# Reshaping a nanobody against ribonuclease VapC

The target is ribonuclease VapC from Gemmatimonadota.

Target sequence: MILVDTSIVIEFARKPTMPVARVVLSRKPAVCGIVLAELYTGVRTDAERTDLEATLRLFGHVPIAEPVWELTGRVSGAMARRGTKIKFQDAAIAATAIHVGLPLWTRDSHFTWVHAEFPELVLFDESDT

Starting nanobody, numbered sequentially along the chain: QVQLVETGGGLVQPGGSLKLSCAASGSISNYLYMGWYRQAPGKQRELVATMLRSGAIVSEDSVKGRFTISRDNAKNTVYLQMNSLKPEDTAVYYCNARFLNEPGVVYWGQGTQVTVSS

Predicted starting complex, target first:
């Protein structure tokens, strides 16, 4: 199973490429609660909400367990000390992926910085499918 | 339950055209996607083109400009117009879909043979 950030869900919903569609349709990647919250924050109309909900039927769900919050703080703090501040939301997504042992699928290059500091964060490569 | 039935396959000369149809029947809700895979002899099944519920289309680079996917929602049917056919397009073409009320269930048709040869 693969954990995704918001960038992958948006790409699939708006302008899916063949590599992204191939993985979404065959692997059923999953979102966590942070990603859900980010997606719903962007909804402006009832029609957009209906479309988002239909899109999300192709994605699974990974809950954010309580231990993830301590790890989120550790990731965020370590990145800040290196001078590479990341958003709290990204730290939580990375910590979730580390905690549950899932590869993270993303378009955001900031996660390569997190991987360098926390090798336990594995990044998914859609070209390997 | 849903059944997918493909029609429109056959033998055609290089440069020719075929139009495949996939009709869905049974207890149908709105689809999440409907589209086409193909499997050539000795090869893995590959995604050719699919249309999402939104109308967004994804197609393999090798068929862009030659194959056009379309739908008729009143008939629960998706079409694949295949133009400028090449011998490498020879394969069994399979309809594939998921439906809104059963997102965990992947439906496949029986397949229709497309053969491109002189």
């Amino acid at each position: 199973m693969i954990l995704v950030d918001t960038s992958i869900v948006i790409e699939f919903a708006r302008k899916p490429t063949m590599p992204v569609a191939r993985v979404v349709l065959s692997r059923k990647p999953a979102v966590c609660g942070i990603v859900l919250a980010e997606l719903y924050t962007g909804v402006r109309t009832d029609a957009e909400r209906t479309d988002l909900e239909a899109t999300l039927r192709l994605f699974g769900h990974v809950p954010i367990a309580e231990p993830v919050w301590e790890l989120t703080g550790r990731v965020s703090g370590a990145m800040a000390r290196r001078g590479t501040k990341i958003k709290f939301q990204d730290a939580a997504i990375a910590a979730t992926a580390i905690h549950v042992g899932l590869p993270l699928w993303t378009r955001d290059s900031h996660f390569t910085w997190v991987h360098a500091e926390f090798p336990e964060l594995v990044l998914f490569d859609e070209s390997d499918t | 339950q849903v059944q997918l039935v493909e029609t429109g396959g056959g033998l055609v000369q290089p440069g020719g055209s075929l139009k495949l149809s996939c009709a869905a029947s049974g207890s149908i809700s709105n689809y999440l996607y409907m589209g086409w895979y193909r499997q050539a002899p000795g090869k893995q099944r590959e995604l050719v083109a699919t249309m999402l519920r939104s109308g967004a289309i994804v197609s393999e680079d090798s068929v862009k400009g030659r194959f056009t996917i379309s739908r008729d929602n009143a008939k629960n049917t998706v079409y694949l117009q295949m133009n400028s056919l090449k011998p490498e397009d020879t394969a069994v073409y399979y309809c594939n879909a998921r439906f809104l009320n059963e997102p965990g269930v992947v439906y496949w048709g029986q397949g229709t043979q497309v053969t491109v040869s002189s």

All structures and binding changes here come from computational prediction, not from laboratory measurement.

## 1. L32F and R98F

With the starting nanobody as the reference, L32F in CDR1 and R98F in CDR3 are predicted to be severely damaging. In the reference, L32 rests against the target's helical residues A54, R57 and L58, while R98 touches L58 and hydrogen-bonds to the backbone of target L25. Phenylalanine cannot supply that bond, but the model finds no reliable placement for this design, so the cause remains uncertain.

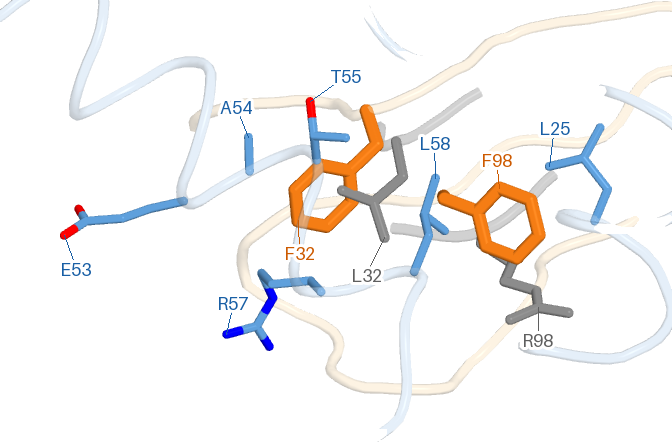
L32F and R98F near target L25, A54, R57 and L58, with old side chains gray, new ones orange and target residues blue. Here and below, any dashes link polar atoms that lie close in one sampled model; the discussion ignores those that don't recur across predictions.

## 2. L32F, V58A and N101D

Combining L32F with V58A in CDR2 and N101D in CDR3 gives a far poorer predicted binder. F32 keeps the leucine's partners, and position 101 makes no stable contact either way. The clearer change is at binder position 58: valine spans target P16, M18 and A21, whereas alanine reaches only P16. Binder R53 and A56 also lose their packing, so the smaller side chain may loosen CDR2 as a whole.

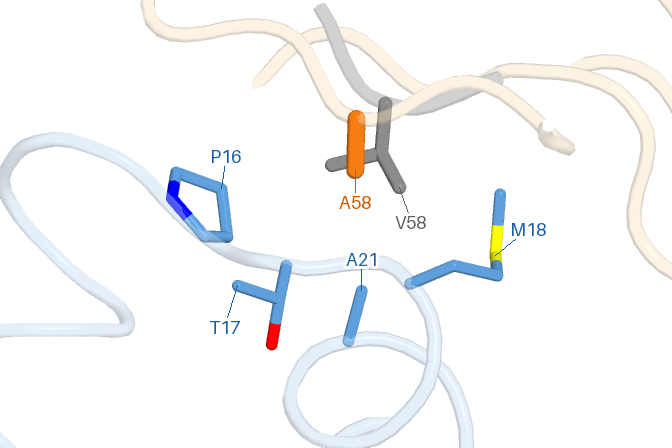
V58A beside target P16, T17, M18 and A21.

## 3. L32F, L100R and N101Y

L32F with the CDR3 replacements L100R and N101Y underperforms badly in silico. The reference's L100 lies against target A54 and R57, so an arginine here would bring like charges together. That is only a possible explanation, because the complex is too uncertain for its contacts to be read.

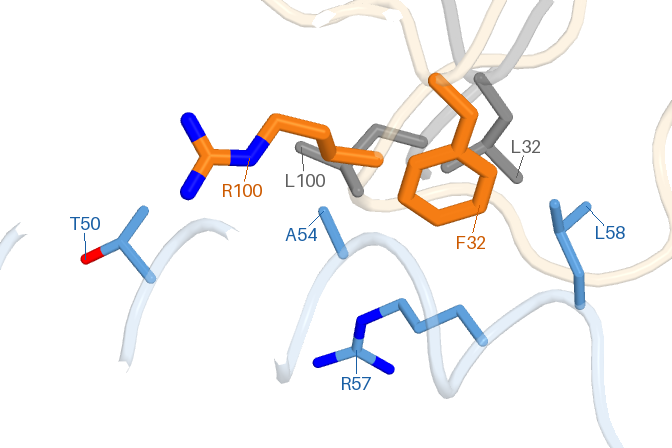
L32F and L100R near target T50, A54, R57 and L58.

## 4. Y33I and S59G

Y33I in CDR1 and S59G in CDR2 are predicted to impair binding greatly. Y33 normally covers target L25 and L58, while S59 only grazes target M18. Isoleucine may be too short to replace the ring, and glycine may make the backbone more flexible, but no dependable binding geometry emerges to distinguish these ideas.

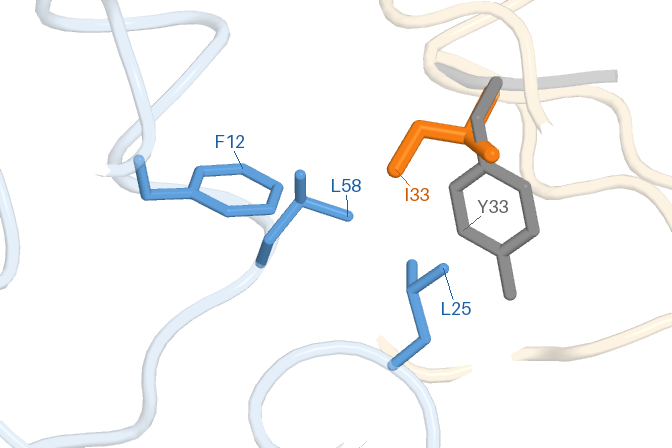
Y33I beside target F12, L25 and L58.

## 5. L100F and P103Y

The CDR3 pair L100F and P103Y is predicted to be strongly damaging. F100 still meets target A54 and R57, but Y103 gives up the proline's contact with R57. Binder R98 also loses its hydrogen bond to target L25, and binder A56 leaves target P16. Proline restricts the backbone, so its removal may disturb how CDR3 sits.

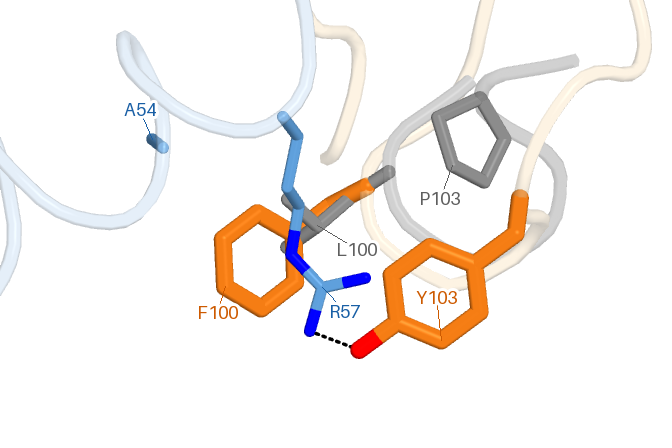
L100F and P103Y near target A54 and R57.

## 6. L32W and V58M

With L32W and V58M, the nanobody is a much poorer predicted binder. M58 keeps the valine's partners and adds target T17, but W32 loses hold of the helix carrying target A54, R57 and L58. Binder L52 and A56 lose their contacts, and the salt bridge from binder E60 to target R22 breaks. Framework residues Y37 and Q44 now touch the target, suggesting that the bulkier side chains shift the whole nanobody.

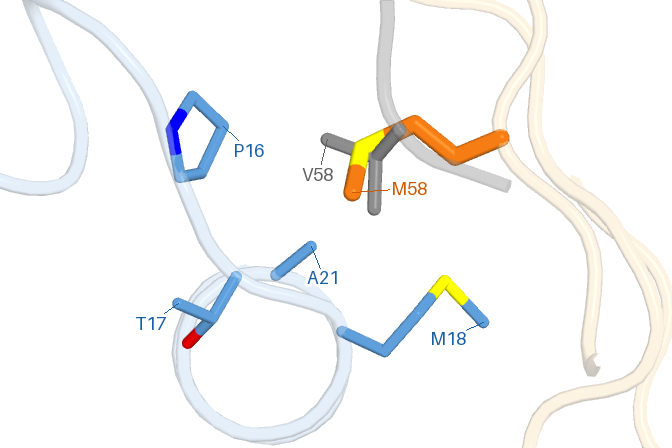
V58M beside target P16, T17, M18 and A21.

## 7. A56N and L100Y

A56N in CDR2 with L100Y in CDR3 outperforms the reference in silico and takes its place. N56 retains the contact with target P16 and adds hydrogen bonds to the backbone of target A13 and R14, where a helix gives way to a loop. An amide suits such exposed backbone groups. Y100 keeps the packing against target A54 and R57, and its own backbone now hydrogen-bonds to R57. Either replacement may drive the gain, which comes despite losing the salt bridge between binder R53 and target D51.

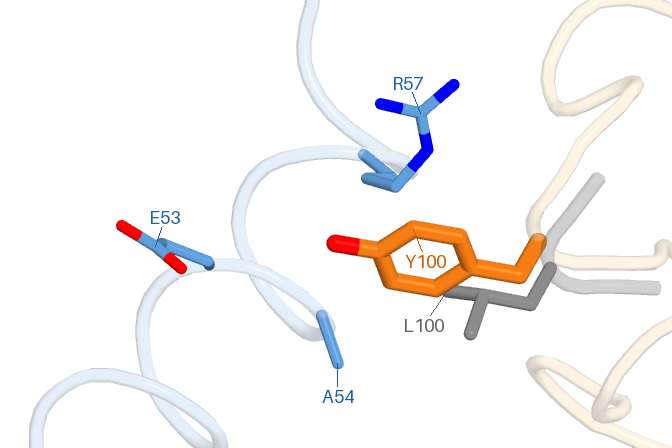
L100Y beside target E53, A54 and R57.

## 8. R53F and G104D

R53F in CDR2 and G104D in CDR3 are predicted to improve binding, and both enter the reference. R53 was touching only target A54, whereas the phenylalanine ring lies across D51, A54 and T55 on that helix. D104 forms a salt bridge with target K28, where glycine had no lasting contact. Binder L52 also gains target P16, although N56 loses its bond to target R14. Broader packing and charge pairing could both contribute.

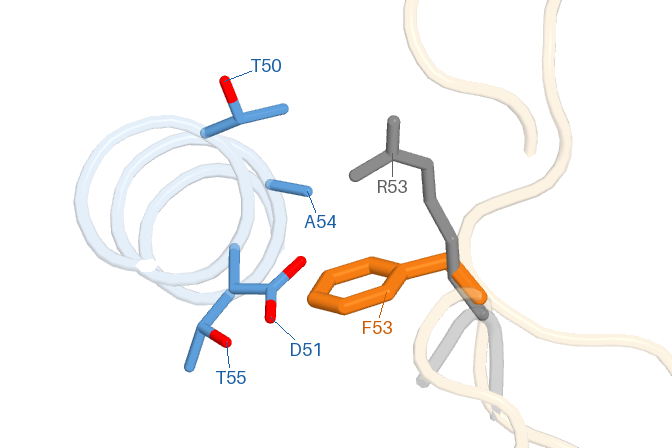
R53F beside target T50, D51, A54 and T55.

## 9. L32V, L52E and P103L

Together, L32V, L52E in CDR2 and P103L are predicted to impair binding severely. The model cannot settle on a complex, so only the reference offers clues. There, L52 sits against target F12 and P16, a nonpolar site where a carboxylate would be costly to bury. Valine also shortens the side chain at 32, and leucine removes the proline that meets target R57.

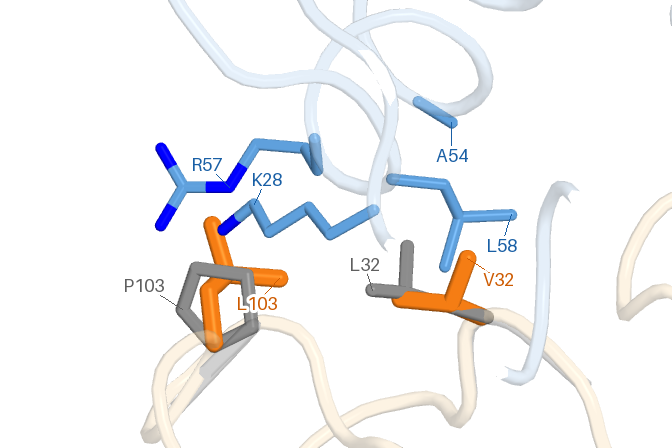
L32V and P103L, with the variant superposed on the reference pose, near target K28, A54, R57 and L58.

## 10. V58Y and R98W

The design carrying V58Y and R98W underperforms by a wide margin in silico, and its placement on the target is unreliable. Tryptophan removes a positive charge that lies near target K28, but it also replaces the arginine bonded to the backbone of target L25. Tyrosine, meanwhile, may be too large for the valine's site among target P16, M18 and A21.

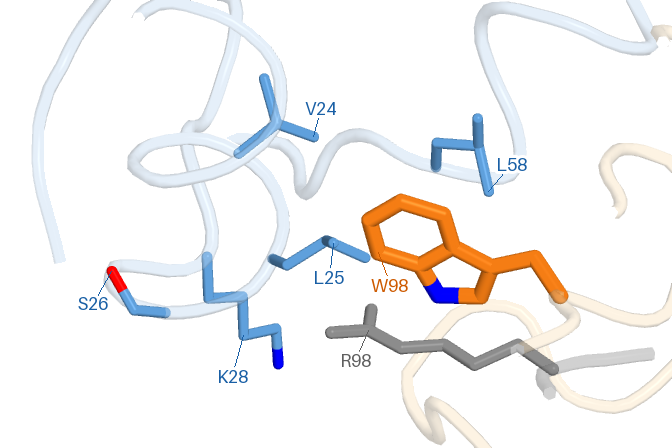
R98W near target V24, L25, S26, K28 and L58.

## 11. Y31F and N101D

Y31F in CDR1 and N101D are predicted to be tolerated, with essentially no change, and the reference stays as it is. Neither ring at 31 engages the target consistently. Position 101 only brushes target R57, and aspartate forms no salt bridge there. This makes N101D an unlikely cause of the loss in design 2, although the background differs.

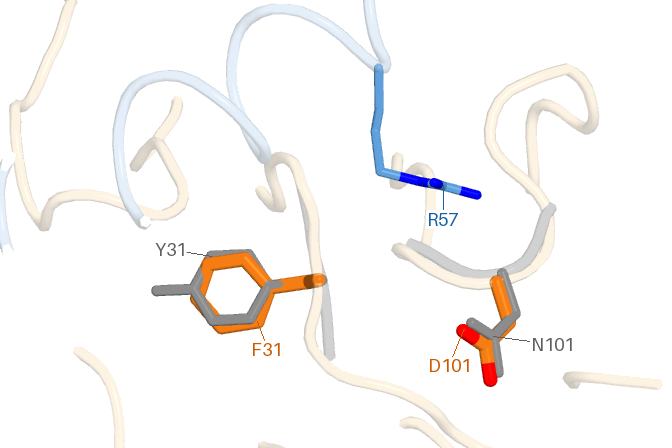
N101D and Y31F, shown with target R57.

## 12. V58Y and Y100G

V58Y paired with Y100G yields a far poorer predicted binder. Y58 touches target P16 and A21 but misses M18. G100 loses both the packing against target A54 and R57 and the hydrogen bond to R57. Although binder T50 gains target L25, binder L32 leaves A54, and L52 and N56 leave P16. The replacements appear to disturb both sides of the interface.

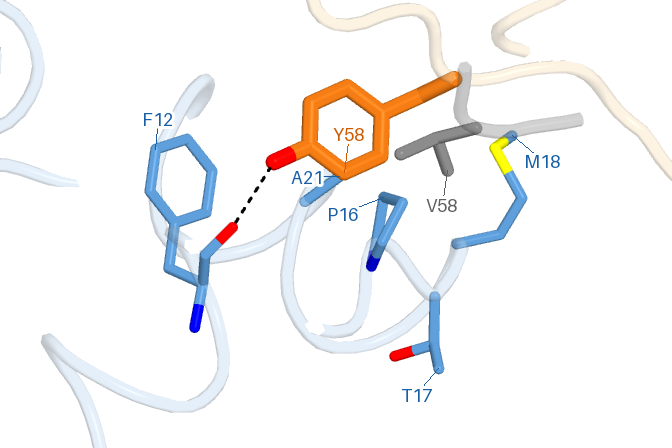
V58Y beside target F12, P16, T17, M18 and A21.

## 13. L32I and F53W

L32I and F53W are predicted to be damaging, though less so than the previous pair. I32 keeps target R57 and L58 but loses A54. W53 touches only A54, giving up target D51 and T55, and binder L52 slips off target P16. Both replacements remain hydrophobic, which suggests that shape matters along this helix.

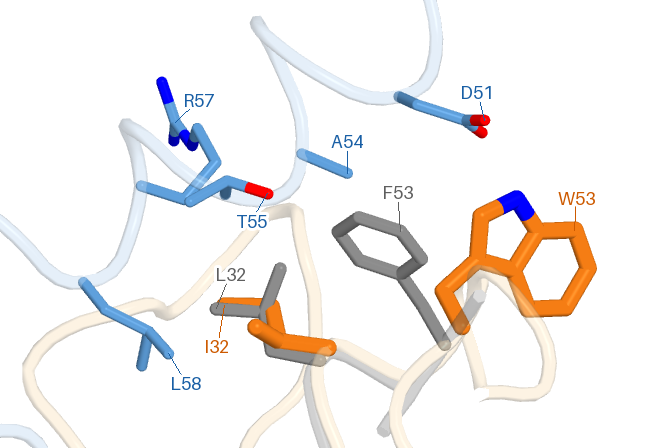
L32I and F53W beside target D51, A54, T55, R57 and L58.

## 14. R98G and P103F

R98G with P103F underperforms the reference in silico. F103 maintains the contact with target R57, but G98 loses the hydrogen bond to target L25. Across the interface, binder L52 and N56 both leave target P16, and N56 trades its backbone partner A13 for R14. Any relief from removing the positive charge near target K28 seems insufficient to offset these changes.

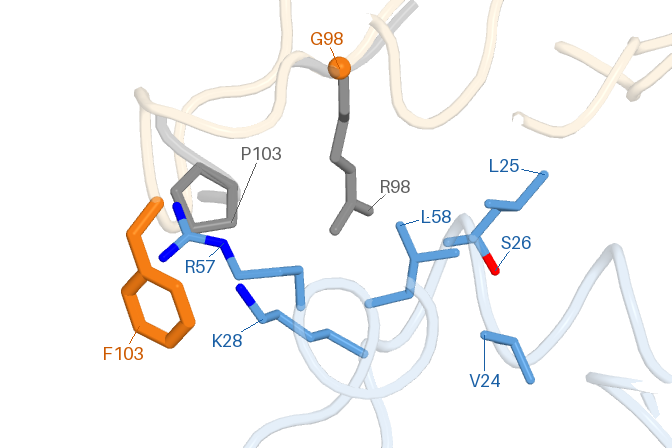
R98G and P103F near target V24, L25, S26, K28, R57 and L58.

## 15. L52F, S54N and V106E

L52F and S54N in CDR2, with V106E in CDR3, are predicted to be advantageous, and this design becomes the reference. F52 keeps target F12 and P16 and extends to A21, L25 and L58, apparently filling a hydrophobic patch that leucine only partly covered. N54 hydrogen-bonds to the backbone of target A13, where serine had no stable contact, and binder N56 regains its bond to target R14. E106 merely grazes target L25, so the CDR2 replacements are the likelier contributors, though none is tested alone.

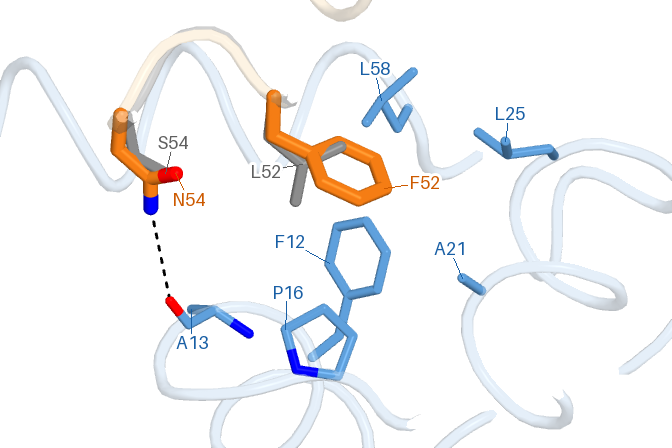
L52F and S54N beside target F12, A13, P16, A21, L25 and L58.

## The final design

Design 15 is the best overall, carrying L52F, R53F, S54N, A56N, L100Y, G104D and V106E. It is a far better predicted binder than the starting nanobody, and its interface is modelled with confidence.

Final sequence: QVQLVETGGGLVQPGGSLKLSCAASGSISNYLYMGWYRQAPGKQRELVATMFFNGNIVSEDSVKGRFTISRDNAKNTVYLQMNSLKPEDTAVYYCNARFYNEPDVEYWGQGTQVTVSS

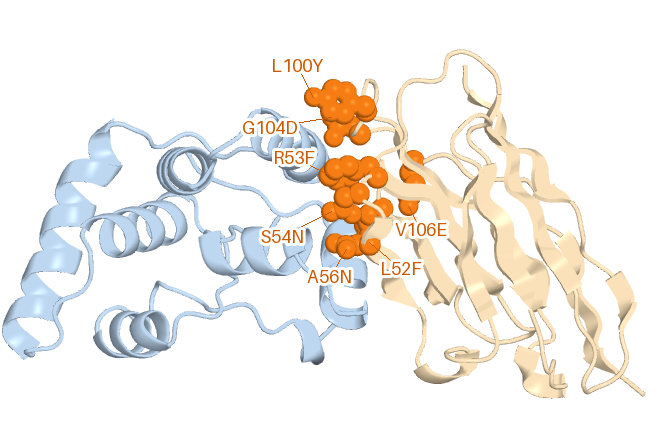
The final complex, with the target pale blue, the binder pale orange and side chains that differ from the start as orange spheres.

## What VapC wants from a binder

The predictions favor close hydrophobic packing bordered by polar contacts. Binder F52 and Y33 cover the patch around target L25 and L58, while V58 and framework L47 meet target M18. Along the target helix from D51 to L58, the preferred set is L32, aromatic F53 and Y100, and P103. At the edges, asparagines at binder positions 54 and 56 bond to the target backbone around A13 and R14, R98 bonds to the backbone of target L25, and D104 pairs with target K28.

The predictions argue against replacing binder L32, Y33, V58, R98 or P103, since every design that does so fares worse. They also discourage a charge at 52, tryptophan at 53, and glycine or arginine at 100, while conservative changes at 31 and 101 appear neutral. Because the replacements always come in groups, each single-position preference remains an inference.